Scientist: The target is a bacterial DUF5615 domain-containing protein: MKFKLDEHLPVELLGELWARGQDADTVADEGMAGAPDAAILPRARDDGRILITMDKGIGDVREYPPELFGGIVLVRPPTSGRKAVQEFLRPRWDALIAHAQPGKLVVVTERGLRVR

The starting nanobody, numbered sequentially along its chain, is: DVQLVESGGGLVQAGGSLRVSCAASGRIDGEIIMGWFRQAPGKEREFVAAILLDDDETYYADSVKGRFTISRDSAKNTVYLQMNSLKPEDTAVYYCAAVLYSYGSTAFPRLYHFYWGQGTQVTVSS

Backbone model:
């Protein structure tokens, strides 16, 4: 799968995705820094990449219908420090990767993973 | 702005060893992760190894684990890939890659920049 990390996610996640055979970048187009969520989603779709984000606003299916975008993974860790996010995702990558797909919203929380 | 220069590629027999290096130069405000990708003819570029520059945590593709070792020399801004027990399947152009950020930019929030080297050819003969 191909992923794009939201600029607020720790870049260490790139190494973890790469080691799992995934193609991953971050907001590599520097013109996107500080861009509204509405601008980032079409760019990720056009690049053929699933966006990984912690922004709850992206998860609002009424505003950002998943079927209109390349796929979204919303990560909701219990705490948001750099290492905390990394440690939250380490045991969850396999399930996240298996369920992430274009046109779907995957929500990953401490309680589990949901596909919408 | 930042330049990555690979060196140390070449021809080696199967079972042999080779060390490639990647030197980073230019304006570097912060170094986050450096690593190696490779591309064989007719194939997509694939990940090989990476190292985090704040705590030296390392990552490897399954195909190279136990054979390749990534390391760095922070005094020289250089990353090394020691490749042991080489196989013909390791034949590829090896590209250095880095994710760095710049405080000299007026953009906010901070921008992460991907940089790629020119590549160095590694050929493993049977």
């Amino acid at each position: 799968m191909k992923f794009k990390l939201d600029e607020h996610l720790p870049v260490e996640l790139l190494g973890e995705l790469w080691a799992r055979g995934q193609d991953a970048d971050t907001v590599a187009d520097e013109g996107m820094a500080g861009a509204p969520d509405a601008a980032i989603l079409p760019r990720a779709r056009d690049d053929g990449r699933i966006l990984i984000t912690m922004d709850k606003g992206i998860g609002d299916v009424r505003e950002y219908p998943p079927e209109l975008f390349g796929g979204i993974v919303l990560v909701r860790p219990p705490t948001s420090g750099r290492k905390a996010v990394q440690e939250f995702l380490r045991p969850r990558w396999d399930a996240l990767i298996a369920h992430a797909q274009p046109g779907k919203l995957v929500v990953v929380t401490e309680r589990g993973l949901r596909v919408r | 702005d930042v330049q990555l220069v690979e060196s140390g590629g070449g021809l080696v027999q199967a079972g042999g060893s080779l060390r490639v290096s990647c030197a980073a130069s230019g304006r570097i405000d912060g170094e986050i992760i450096m690593g190696w990708f490779r591309q064989a003819p007719g194939k997509e570029r694939e990940f090989v190894a990476a190292i985090l520059l704040d705590d030296d945590e390392t990552y490897y593709a399954d195909s190279v684990k136990g054979r390749f070792t990534i390391s760095r020399d922070s005094a020289k801004n250089t990353v090394y890939l020691q490749m042991n027990s080489l196989k013909p399947e390791d034949t590829a152009v090896y590209y250095c890659a880095a994710v760095l950020y710049s405080y000299g930019s007026t953009a906010f929030p901070r921008l992460y920049h991907f940089y790629w080297g020119q590549g160095t050819q590694v050929t493993v003969s049977s």

Every structure and binding outcome here is predicted, and none is measured.

What does I33V/F114L do to the nanobody? I33 in CDR1 grazes target G15 and W18, while F114 in CDR3 rests against target L14, W18 and T26.

Colleague: It is far inferior by the score, with no reliable placement of the binder. Both side chains shrink beside target W18, which may loosen the fit, but their effects can't be separated.

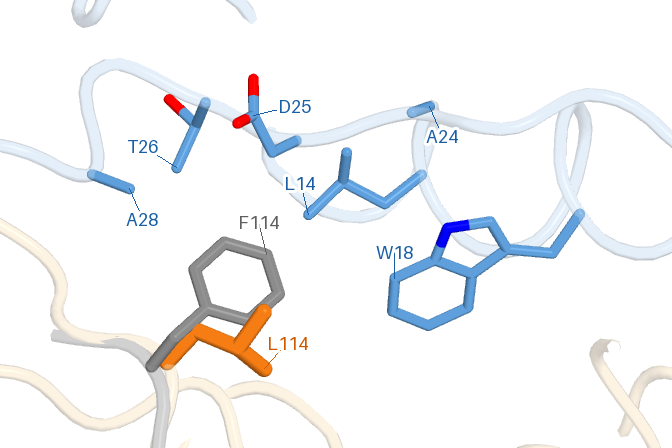
F114L overlaid on the earlier pose near target L14, W18 and T26, with the old side chain gray, the new one orange and target residues blue. Throughout, dashed lines are the polar contacts of just the one model drawn; only those that persist from model to model count as bonds in the text.

Scientist: What about G104T/F114M? G104 in CDR3 has no regular partner, and F114 has those same three.

Colleague: The modelled interface improves, making this the template, the design that later changes build on. T104 stays free, and M114 touches only target W18. Flexible methionine may settle well against that ring, though the contacts don't establish why the pair helps.

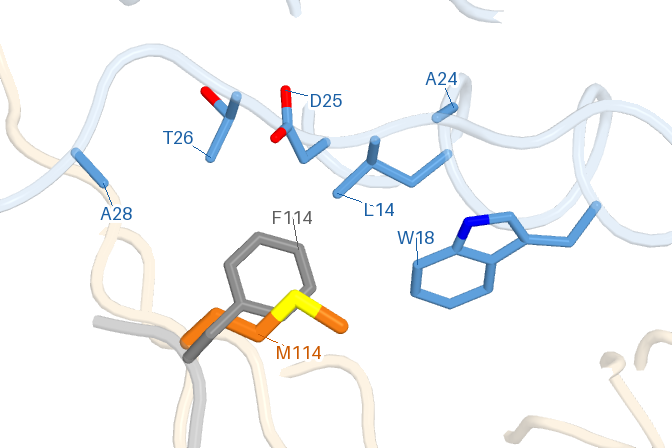
F114M beside target L14, W18 and T26.

Scientist: Next is D55M/L111F. D55 in CDR2 forms a salt bridge with target K83, and L111 in CDR3 meets target A33.

Colleague: That is computed to be very unfavorable, and the binder's position becomes uncertain. Methionine cannot pair with lysine's charge, a possible cost, but the phenylalanine could also contribute.

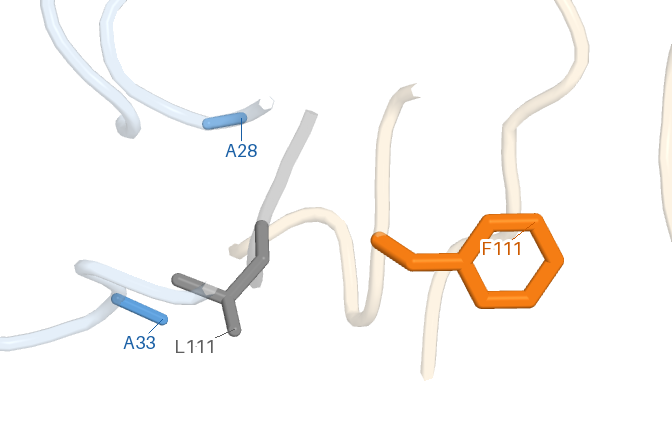
L111F near target A28 and A33.

Scientist: And F108Y/Y112F, both in CDR3? F108 lacks a consistent contact. Y112 lies against target V11 and T26 and hydrogen-bonds to the target backbone at L9 and V11.

Colleague: The modelled interface deteriorates sharply. Y108 finds no partner, and F112, without the hydroxyl, keeps only target T26. The lost bonds may matter here, but this round doesn't isolate them.

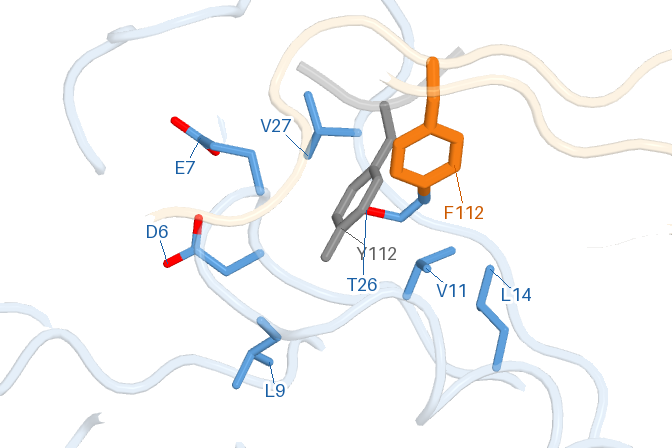
Y112F among target L9, V11 and T26.

Scientist: How does I33Y/D54Q/E57T/F108H fare? In the template, I33 touches target V11 and W18, and D54 pairs with target R82. E57 bridges to target K83 and R90 and bonds to Q86, though it sits near the like-charged E16. F108 is free.

Colleague: By the score it is much inferior. The pose shifts, with Y33 reaching target E12, G15 and W18, and H108 meeting target A33. Binder positions 54 and 57 lose their salt bridges, as does binder E31 with target R82. Tyrosine's bulk may displace the binder.

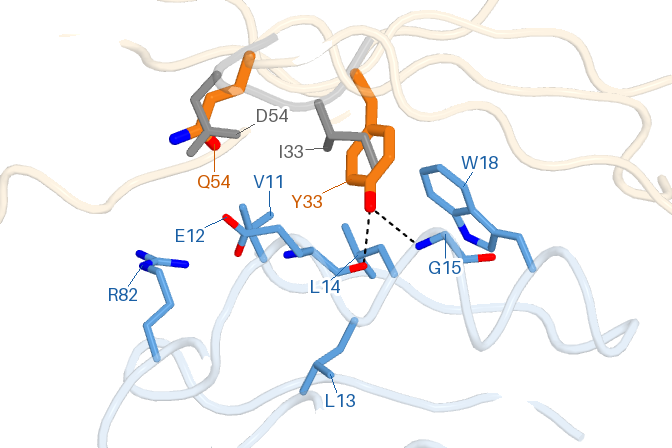
I33Y and D54Q near target E12, G15, W18 and R82.

Scientist: Consider L52N/D55S/P109H/R110S. L52 in CDR2 leans on target E12, and D55 pairs with target K83. In CDR3, P109 meets target G34 and R110 brushes target E7.

Colleague: It is computed to be unfavorable. N52 scarcely reaches target E12, S55 and S110 are unengaged, and H109 meets target A33. Binder E31 also loses target R82. Poorer packing and lost charge pairs are plausible causes.

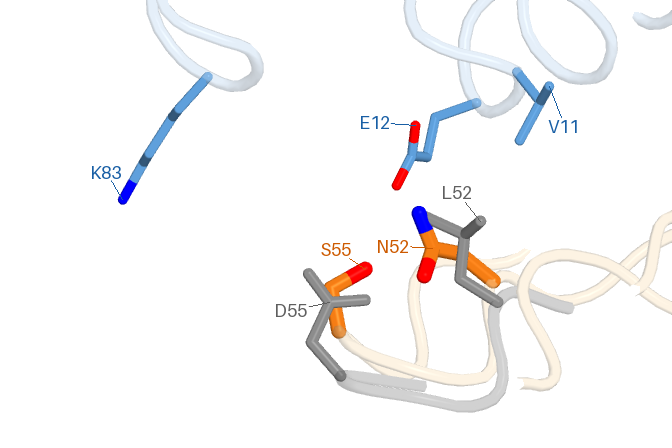
L52N and D55S near target V11, E12 and K83.

Scientist: What happens with L52I/Y59I/Y101S/P109D? L52 touches target E12, and P109 target G34. Y59 in CDR2 covers target G15 and E16 and bonds to Q86, while Y101 in CDR3 has no lasting contact.

Colleague: The result is far inferior by the score, and no dependable pose emerges. Isoleucine may be a poor substitute for a flat ring lying over the target's helix, although any of these changes could be responsible.

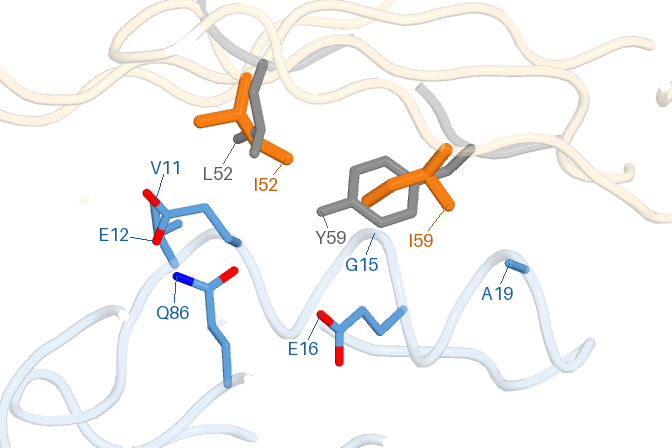
Y59I and L52I near target E12, G15, E16 and Q86.

Scientist: And I33L alone, where isoleucine touches target V11 and W18?

Colleague: This is computed to be favorable and becomes the template. L33 keeps both partners, and binder E31 no longer sits close to the like-charged target E12. Leucine branches farther from the backbone, so its shape probably suits this hydrophobic patch better.

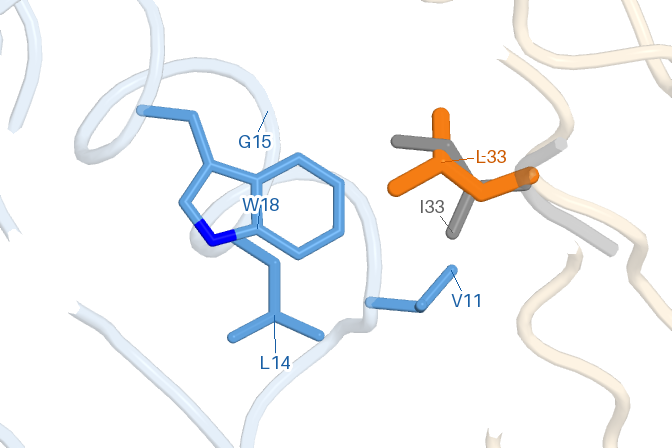
I33L beside target V11, L14, G15 and W18.

Scientist: Then D56G/E57T/P109H/L111Y? D56 in CDR2 is free. E57 engages target K83, Q86 and R90 while near E16. P109 meets target G34, and L111 only skims target V27, D29 and A33.

Colleague: The variant is superior by the score, so all these changes enter the template. Y111 lies against target E30 and A33, H109 keeps target G34, and G56 and T57 have no regular partners. Fuller packing by tyrosine and less repulsion from target E16 might offset the lost salt bridges. E57T and P109H also appeared in inferior variants, so context seems to matter.

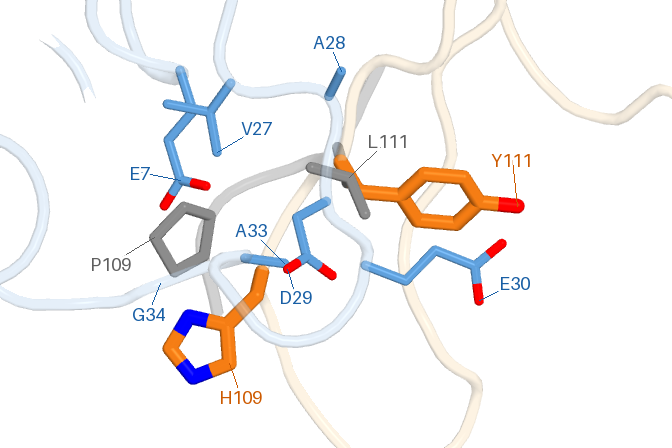
L111Y and P109H near target E30, A33 and G34.

Scientist: What of L33P/Y101N/Y111H/H113F? L33 contacts target V11 and W18, Y101 is free, and Y111 meets target E30 and A33. H113 in CDR3 hydrogen-bonds to the backbone of target A28.

Colleague: The modelled interface deteriorates severely, leaving no trustworthy pose. Proline could distort the binder's backbone, and phenylalanine cannot make histidine's hydrogen bond, but neither explanation is isolated.

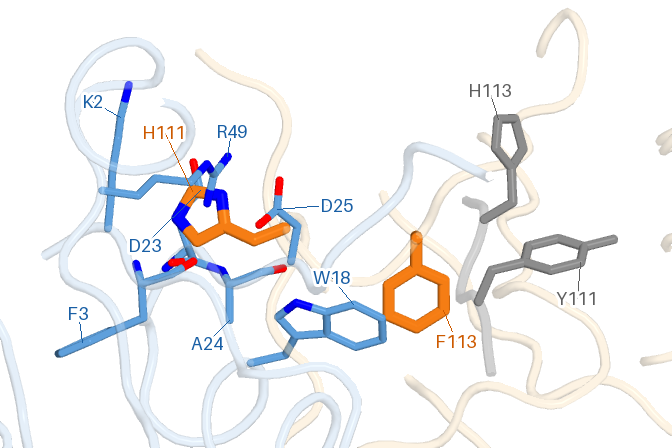
Y111H and H113F overlaid on the earlier pose, with target W18, D23, A24 and D25.

Scientist: How about I32A? That CDR1 isoleucine has no persistent contact with the target.

Colleague: It is about level by the score, and the template stays. Alanine makes no contact either, suggesting that this side chain contributes little.

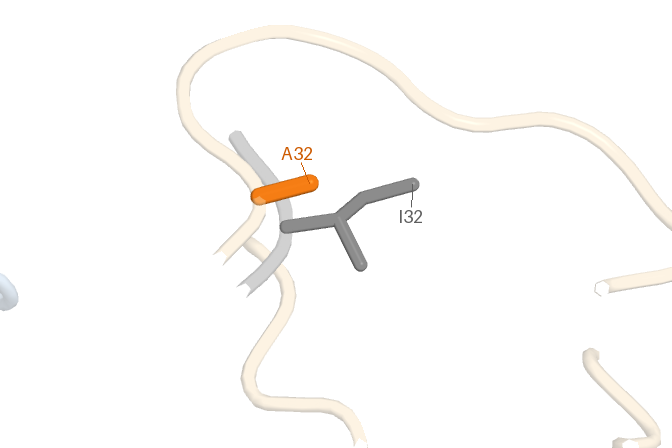
I32A, with no target residue close enough to draw.

Scientist: And E31I/L53W/H109G/H113Q? E31 in CDR1 pairs with target R82 while near E12, and L53 in CDR2 is free. H109 meets target G34, and H113 bonds to target A28.

Colleague: The combination is computed to be unfavorable. I31, W53 and G109 find no stable partners, and Q113 touches target A28 without the hydrogen bond. Binder V99 also loses target L14. Giving up both the salt bridge and that bond probably contributes.

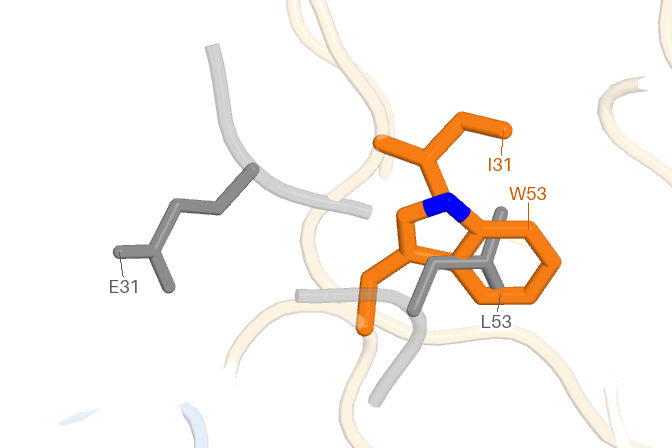
E31I and L53W, with the old binder overlaid on the new pose and no target residue close enough to draw.

Scientist: What comes of Y59R/V99Y/R110Y/H113F? Y59 covers target G15 and E16, and V99 in CDR3 nestles against target V11 and L14. R110 is unengaged, and H113 has its bond to target A28.

Colleague: It is heavily inferior by the score, and the prediction cannot place the binder with confidence. Tyrosine may crowd the space valine fills, while the ring at 59 and the hydrogen-bonding group at 113 also disappear.

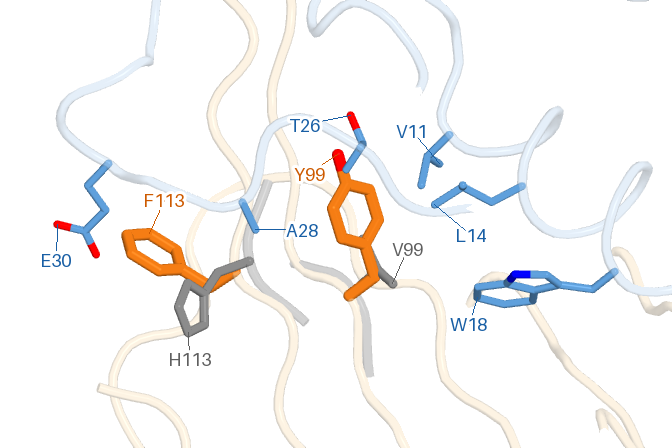
V99Y and H113F overlaid on the earlier pose near target V11, L14 and A28.

Scientist: Take Y59F/V99I/Y101N/Y112F. Y59 and V99 have the contacts just described, and Y101 is free. Y112 touches target V11 and T26 and bonds to the backbone of L9.

Colleague: The modelled interface is about as good as before, so these changes aren't kept. F59 adds target E12, and I99 adds target W18. N101 stays free. F112 retains its packing and gains a backbone-to-backbone bond with target V27, while binder R110 bonds to the backbone of target E7. The hydroxyl at 112 therefore seems dispensable in this setting, whatever its role alongside F108Y.

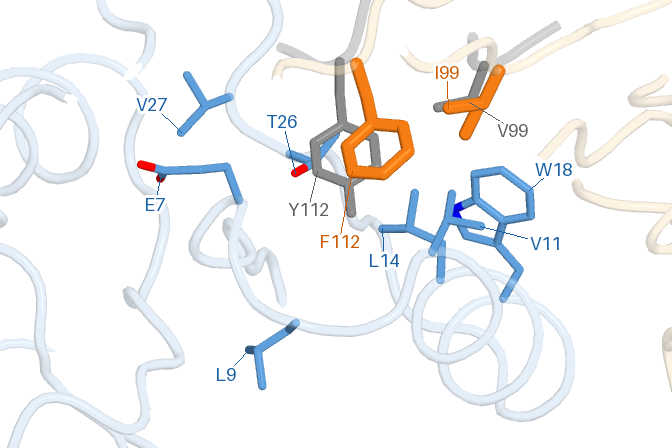
Y112F and V99I among target V11, L14, W18, T26 and V27.

Scientist: And I32A/Y101L/F108S/R110S? None of the old side chains holds a consistent contact.

Colleague: The modelled interface improves, and this becomes the template. Of the new residues, only S110 reaches the target, lightly, at E7. Elsewhere, binder T104 and S105 engage target E30 and binder E31 meets target V11, while binder Y112 loses target T26. Smaller side chains may let CDR3 settle differently, an indirect effect that no single change can claim.

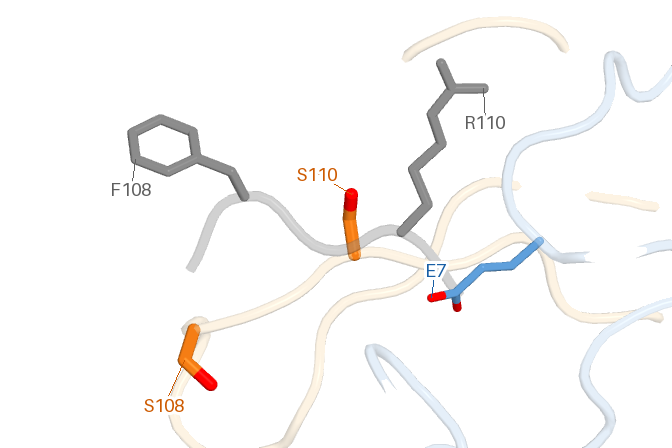
R110S and F108S, with target E7.

Scientist: Which design is best overall?

Colleague: That one, which is far superior to the start by the score and has a confidently predicted interface: DVQLVESGGGLVQAGGSLRVSCAASGRIDGEALMGWFRQAPGKEREFVAAILLDDGTTYYADSVKGRFTISRDSAKNTVYLQMNSLKPEDTAVYYCAAVLLSYTSTASHSYYHMYWGQGTQVTVSS

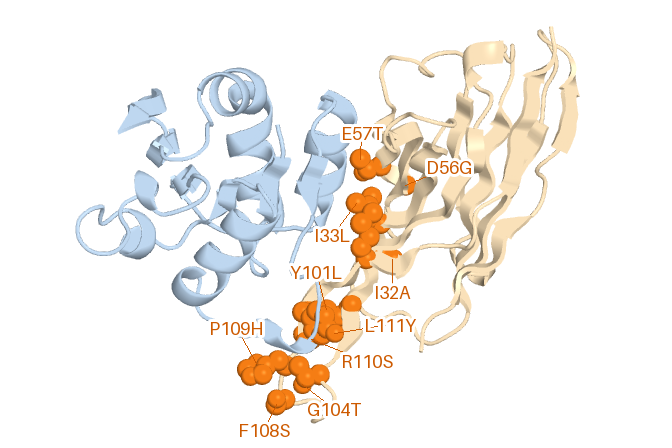
The final complex, with the target pale blue, the binder pale orange and side chains that differ from the start as orange spheres.

Scientist: So what does this target want from a binder?

Colleague: The predictions favor a hydrophobic cradle for target W18, built from binder L33, A50, V99, M114 and framework F37 and F47, with L33 and V99 also covering target V11. Leucine at 33 is the only improvement isolated by a single change. Along the same target helix, they favor leucine at binder 52 against E12 and an aromatic ring at binder 59 over G15 and E16.

Around that core, they favor an acid at binder 31 for target R82, histidine at 113 for the backbone of target A28, and tyrosine at 111 across target V27, D29, E30 and A33. Binder T104 and S105 add contacts with target E30, and H109 with target G34.

They disfavor variants with valine, proline or tyrosine at binder 33, a bulky ring at 99, no ring at 59, or a replacement for H113. Those warnings are tentative, since each comes from changes made in combination.